User: The target is a NERD domain-containing protein from Enterobacteriaceae.

Target sequence: MHDRKMDFELVINLLNSFLKNKDIRKRLHYIVDNRINDWEKWLQIEFEQFIAAKRFQVKREVTAYLDPFLFPQNRLSKVDIILCQNKSLNDGFIFIEFKCTKSIAALKRGLEHDKLKIQSIIDCEYKIRNSFFVGFHLNCKPKEIDNMDTYVTEILKGSYAVFKICPCPANHNCNCTNNEIGVVLC

Starting minibinder: GRRRRSPSEVLAEIRRELGIPSEEPEDVHRFLEENGLLDEFFATAYALMLIAFSDEDVADEVFEAIVAEMKELLRRYVVAREERRRRERQ

Structure prediction before any mutation:
């Protein structure tokens, strides 16, 4: 049996390991520094490849059917990533939606939409074991970060961290701008 | 612990109680949108999702109050549907 807390810890450990990779961090720094808009698909592909190199089953863009009374115009959805351990294949998959935005406000709207969407799945080839949202935002003001931290940790019972991703030594006075990225798991 | 019903499960129960068949989702949404109720409808679905997802120990009365709000929105649709059907037969 795979309770949500155990699966949450599994996903957060995979995300932490993924984000410690030097090549991934270098690419993220390039994205943040140049404020690139369309990196969500790149992130999904890299994460899939990272997971596939471990003892996991992983699939991208999995078709799911949504409750038409909640989503009448978009009854078909593609789930970004599903995964499970090879030894747990018969226990179902963890479903994960990804969102990458510049602002916290856009990330919150995407989070709310995607969580309702995944809870509205009424049919899928693969059994849903647990589901999570993984979100990324770029540099934001300290007050916005504090509000987001409260929202994610206290309301959604998730995890939120802000990372420094520039190549500079670990000090607070580097000359890099836009050198932080926020990461949400819920 | 008892798992709370999802927004889709609640909605299916309400539709069964009110006689809203699976073929009417577009009609329901059009009604809600035309009457400025669509945002309120999604707010109830979001609240149910948050309760079902968060594992919080929410009182049954709070959960059922949100269900009642969703049901009332759909009841208004049913009333409007029956009035339209009555007019079309005249």
């Amino acid at each position: 049996m795979h309770d949500r807390k155990m699966d949450f810890e599994l996903v957060i450990n995979l995300l932490n390991s993924f984000l410690k990779n030097k090549d991934i961090r270098k690419r993220l720094h390039y994205i943040v520094d140049n404020r690139i808009n369309d990196w969500e698909k790149w992130l999904q592909i890299e994460f899939e490849q990272f997971i596939a190199a471990k003892r996991f089953q992983v699939k991208r863009e999995v078709t799911a059917y949504l409750d038409p009374f909640l989503f009448p115009q978009n009854r078909l959805s593609k789930v970004d990533i599903i995964l499970c351990q090879n030894k747990s294949l018969n226990d179902g998959f963890i479903f994960i939606e990804f969102k990458c935005t510049k602002s916290i406000a856009a990330l919150k709207r995407g989070l709310e939409h995607d969580k309702l969407k995944i809870q509205s799945i009424i049919d899928c080839e693969y059994k849903i074991r647990n589901s999570f949202f993984v979100g990324f935002h770029l540099n934001c003001k300290p007050k916005e970060i504090d509000n987001m931290d409260t929202y994610v940790t206290e309301i959604l019972k998730g995890s939120y961290a802000v990372f420094k991703i520039c190549p500079c030594p670990a000090n607070h006075n580097c000359n890099c701008t836009n050198n932080e990225i926020g990461v949400v798991l819920c | 612990g008892r798992r709370r019903r999802s927004p889709s499960e609640v909605l299916a129960e309400i539709r069964r109680e009110l006689g809203i068949p699976s073929e009417e989702p577009e009609d329901v949404h059009r009604f809600l949108e035309e009457n400025g109720l669509l945002d309120e409808f999604f707010a109830t679905a979001y609240a149910l999702m948050l309760i079902a997802f968060s594992d919080e120990d929410v009182a049954d009365e709070v959960f059922e109050a949100i269900v009642a709000e969703m049901k009332e929105l759909l009841r208004r649709y049913v009333v409007a549907r029956e009035e339209r059907r009555r007019r079309e037969r005249q």

Advisor: All structures and binding outcomes here are computed predictions, not measurements.

User: How does R15D look for binding?

Advisor: Poor; predicted binding deteriorates. Arg15, in the binder's first helix, lies against target Phe69, whereas the mutant has no reliable placement on the target. Aspartate is probably too short and polar to cover that ring. The starting design remains the reference.

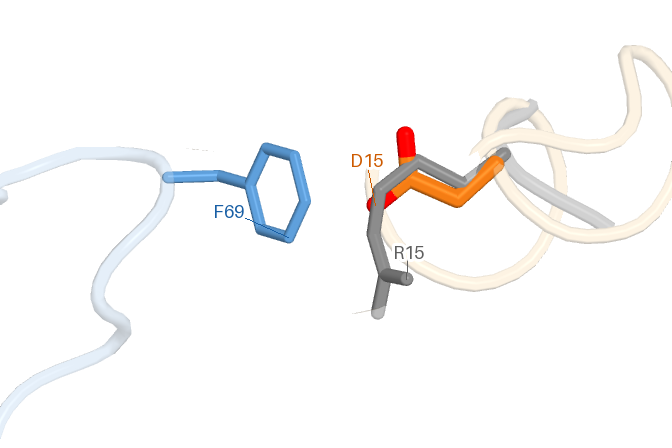
R15D overlaid on the reference pose near target Phe69, with the old side chain gray, the new one orange and the target blue. These views use one predicted model apiece and draw its polar contacts as dashes; the text goes by what most predictions agree on, which may be fewer bonds.

User: Is L50P expected to increase affinity?

Advisor: No; a decrease is expected, so the reference stands. Binder Leu50 only grazes target Leu156, yet proline leaves the whole docking uncertain. Lacking a backbone NH, it likely distorts the third helix, which carries several interface residues.

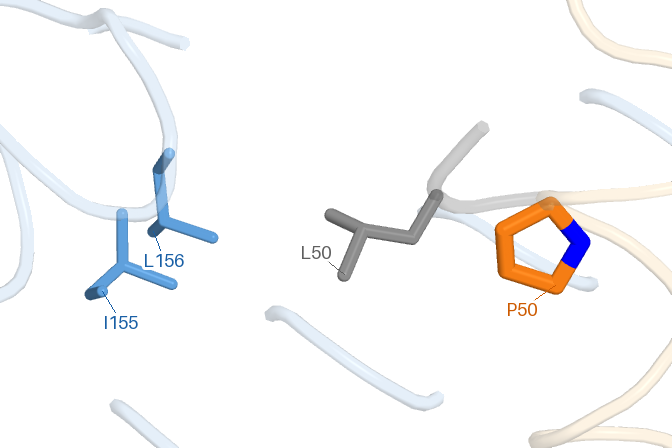
L50P beside target Ile155 and Leu156.

User: Is Y46I likely to harm binding?

Advisor: No, it is predicted to help, and this mutant becomes the reference. Tyrosine and isoleucine both rest against target Glu112 from the third helix, but nearby binder Phe42 trades target Leu70 for Phe71 and His113. A more compact hydrophobic side chain may let the helix settle better.

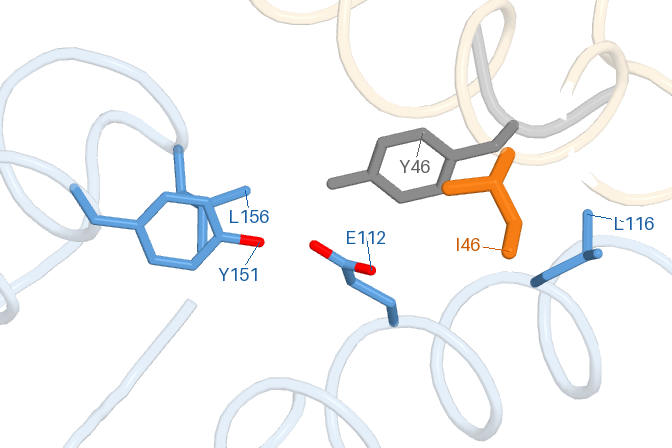
Y46I with target Glu112, Leu116, Tyr151 and Leu156.

User: With P25E, would the binder hold the target more firmly?

Advisor: No, less firmly by prediction, so Pro25 stays. From the binder's second helix it touches target Pro68 and Phe69. Glutamate keeps both contacts and adds a salt bridge to target Arg75, so the contacts don't explain the decline.

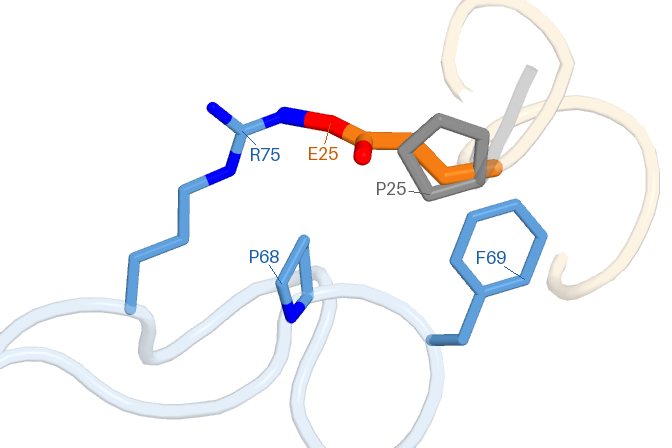
P25E with target Pro68, Phe69 and Arg75.

User: Tell me what P21M does to affinity.

Advisor: It leaves predicted affinity about the same and is not kept. Pro21, in a binder loop, just brushes target Phe69, and methionine finds no lasting partner. Binder Ile20 loses target Phe69, while binder Phe42 returns from target Phe71 and His113 to Leu70, apparently at little net cost.

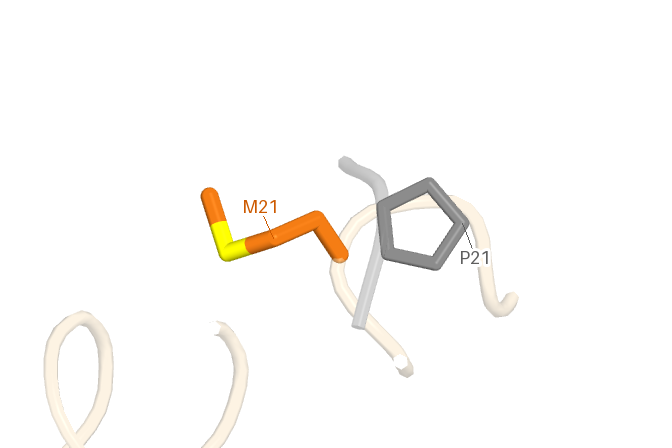
P21M, with no target residue near enough to draw.

User: Does F41V leave binding unchanged?

Advisor: No, predicted binding falls sharply, and the reference stands. Phe41, in the binder's third helix, presses on target Leu70; with valine, no convincing complex emerges. The small branched side chain probably cannot fill the space the ring occupies.

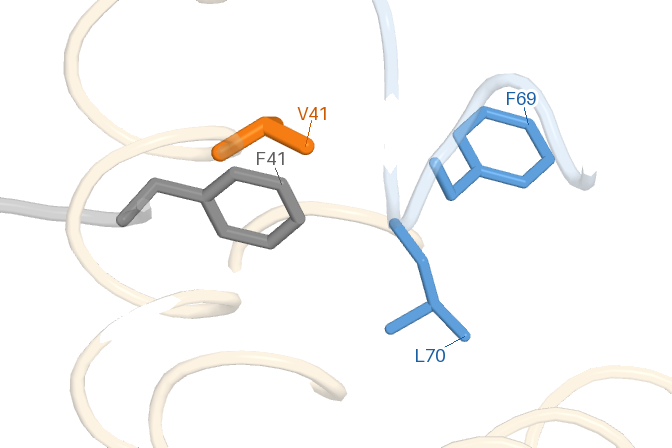
F41V near target Phe69 and Leu70.

User: How does R15Y look for binding?

Advisor: Promising: predicted binding improves, and R15Y joins Y46I in the reference. Like arginine, tyrosine lies against target Phe69, but its ring may suit that aromatic partner better. Binder Pro7, Ala12 and Pro25 gain contacts with target Leu70, Phe69 and Pro72 respectively, while binder Ile20 and Val28 lose Phe69.

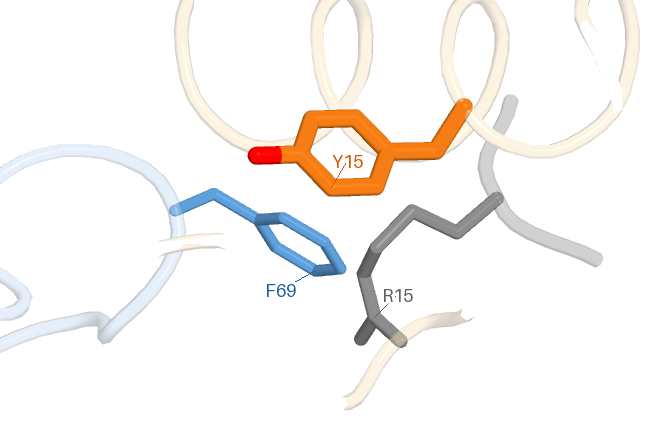
R15Y beside target Phe69.

User: Is L50R expected to increase affinity?

Advisor: Yes, an increase is expected, and the reference takes on L50R too. Binder Leu50 only skims target Glu112, Tyr151 and Leu156. Arginine forms a salt bridge with Glu112 and leans on target Ile155, suggesting that both its charge and its length are useful. Binder His29 also gains target Leu70, and binder Phe53 gains target Gln119.

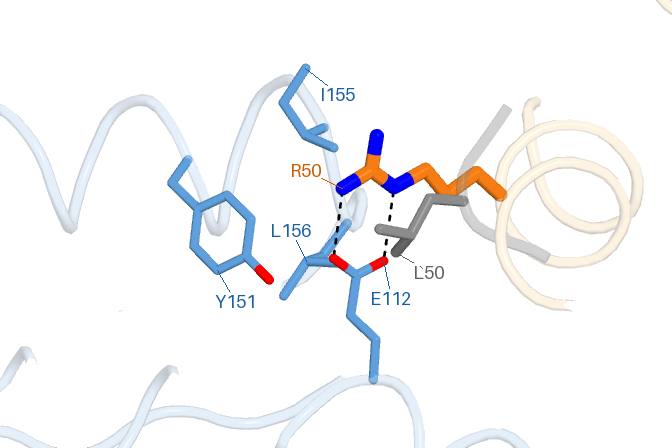
L50R with target Glu112, Tyr151, Ile155 and Leu156.

User: Is F41I likely to be harmful?

Advisor: Yes, it is predicted to be very harmful, so binder Phe41 stays. Without its ring against target Leu70, the binder again has no dependable position. Isoleucine and valine are both hydrophobic, so size and shape seem to matter here too.

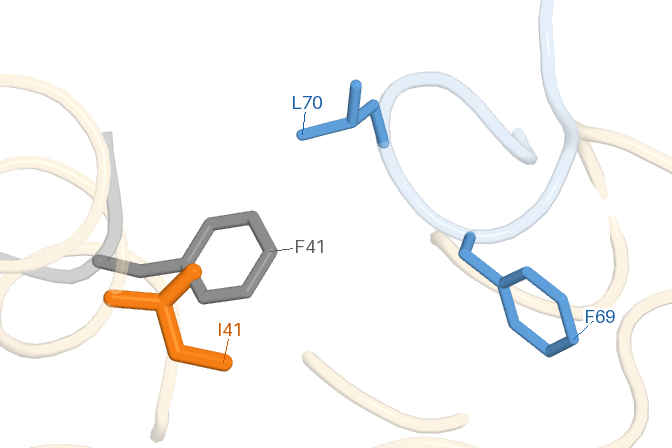
F41I overlaid on the reference pose, near target Phe69 and Leu70.

User: Would F42R give the binder a firmer hold?

Advisor: No, the modelled hold is far weaker, and the mutation is dropped. Phe42, in the binder's third helix, nestles among target Phe71, His113 and Leu116, while the mutant cannot be placed with confidence. Burying a charge in this largely nonpolar patch is probably costly.

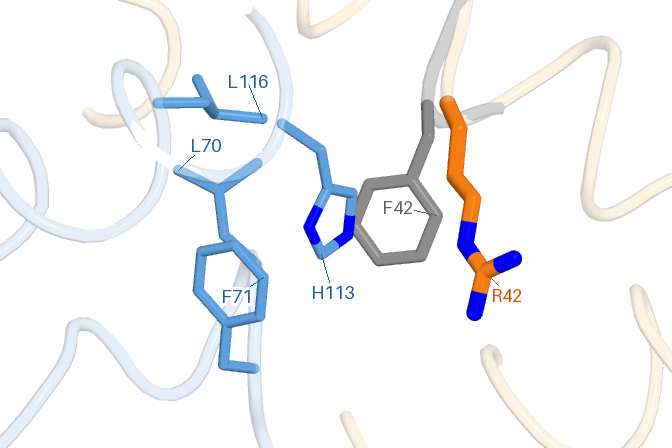
F42R overlaid on the reference pose, with target Leu70, Phe71, His113 and Leu116.

User: Tell me what I46G does to affinity.

Advisor: It lowers predicted affinity greatly, so binder Ile46 stays. Isoleucine meets target Glu112, whereas glycine scarcely reaches target Leu116. Binder Pro7, Pro25 and Met49 also lose target Leu116, Pro68 and Glu112 respectively. Removing the side chain likely leaves a gap and loosens the helix.

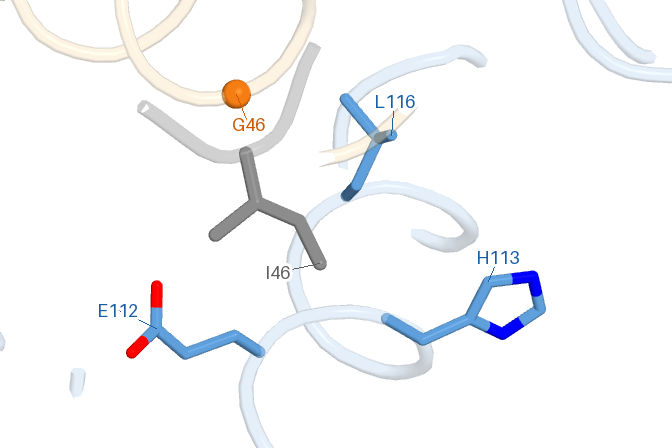
I46G with target Glu112, His113 and Leu116.

User: Does S8E leave binding unchanged?

Advisor: No, computed binding drops steeply, and the reference stands. Ser8, in the binder's first helix, sits against target Asp67 and hydrogen-bonds to it. Glutamate touches target Asp67, Leu70 and Ser120 but lacks that bond, and binder Ala12 loses target Phe69. The missing bond and adjacent negative charges probably outweigh the wider contact.

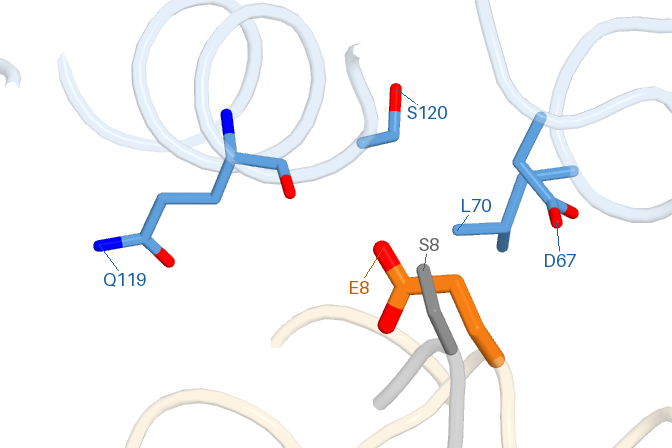
S8E with target Asp67, Leu70, Gln119 and Ser120.

User: How does H29I look for binding?

Advisor: Very poor; predicted binding deteriorates markedly, so His29 stays. From the binder's second helix, it hydrogen-bonds to the backbone of target Phe69 and touches Leu70 and Pro72. Isoleucine keeps only Pro72, and its side chain cannot hydrogen-bond, plausibly the main cost. Binder Glu26 also shifts from target Pro72 to Gln73, and binder Met49 loses target Glu112.

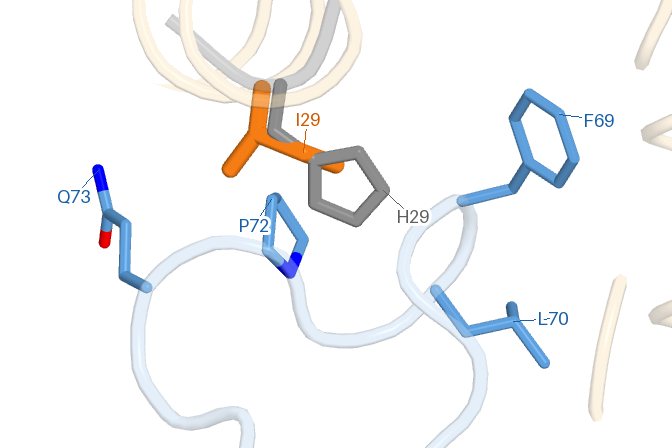
H29I with target Phe69, Leu70, Pro72 and Gln73.

User: Is F53D expected to increase affinity?

Advisor: No; little change is expected, and the reference stays as it is. Phe53, in the binder's third helix, rests on target Gln119. Aspartate instead hydrogen-bonds to Gln119 and forms a salt bridge with target Lys115. These polar contacts seem to compensate for losing the ring.

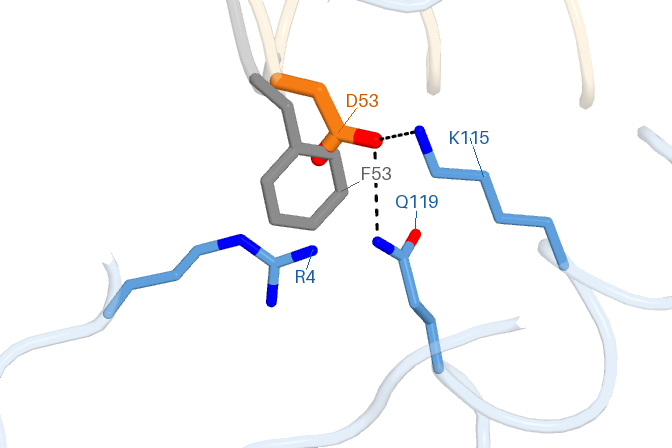
F53D with target Arg4, Lys115 and Gln119.

User: Is L11W likely to harm binding?

Advisor: Yes, severe harm is predicted, so Leu11 stays. In the binder's first helix it fits against target Phe69 and Leu70, while tryptophan yields no trustworthy bound arrangement. Its double ring is probably too bulky for the space.

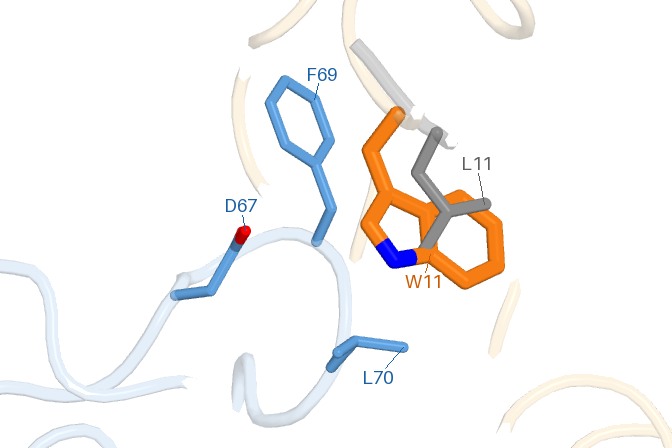
L11W with target Asp67, Phe69 and Leu70.

User: Which design comes out best overall?

Advisor: The one carrying Y46I, R15Y and L50R, which is predicted to bind far better than the start.

Its sequence: GRRRRSPSEVLAEIYRELGIPSEEPEDVHRFLEENGLLDEFFATAIALMRIAFSDEDVADEVFEAIVAEMKELLRRYVVAREERRRRERQ

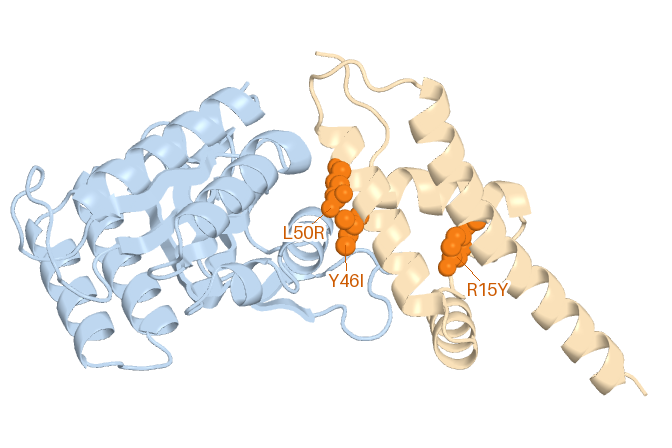
The final complex, with the target pale blue, the binder pale orange and the side chains that differ from the start as orange spheres.

User: What does this target want from a binder?

Advisor: The predictions favor closely fitted side chains around target Phe69 and Leu70: on the binder, leucine at 11, tyrosine at 15, proline at 25 and phenylalanine at 41. They also favor hydrogen bonds to that same loop, from binder Ser8 to target Asp67 and from binder His29 to the target's Phe69 backbone.

Along the target helix spanning Glu112 to Gln119, they favor binder Phe42 in the nonpolar patch, compact Ile46, and Arg50 paired with target Glu112. Binder position 53 accepts phenylalanine or aspartate, and loop position 21 tolerates methionine.

On the binder, they argue against acidic residues at 8, 15 and 25, arginine at 42, extra bulk at 11, smaller branched residues at 41, losing the hydrogen bond at 29, and helix-weakening glycine at 46 or proline at 50.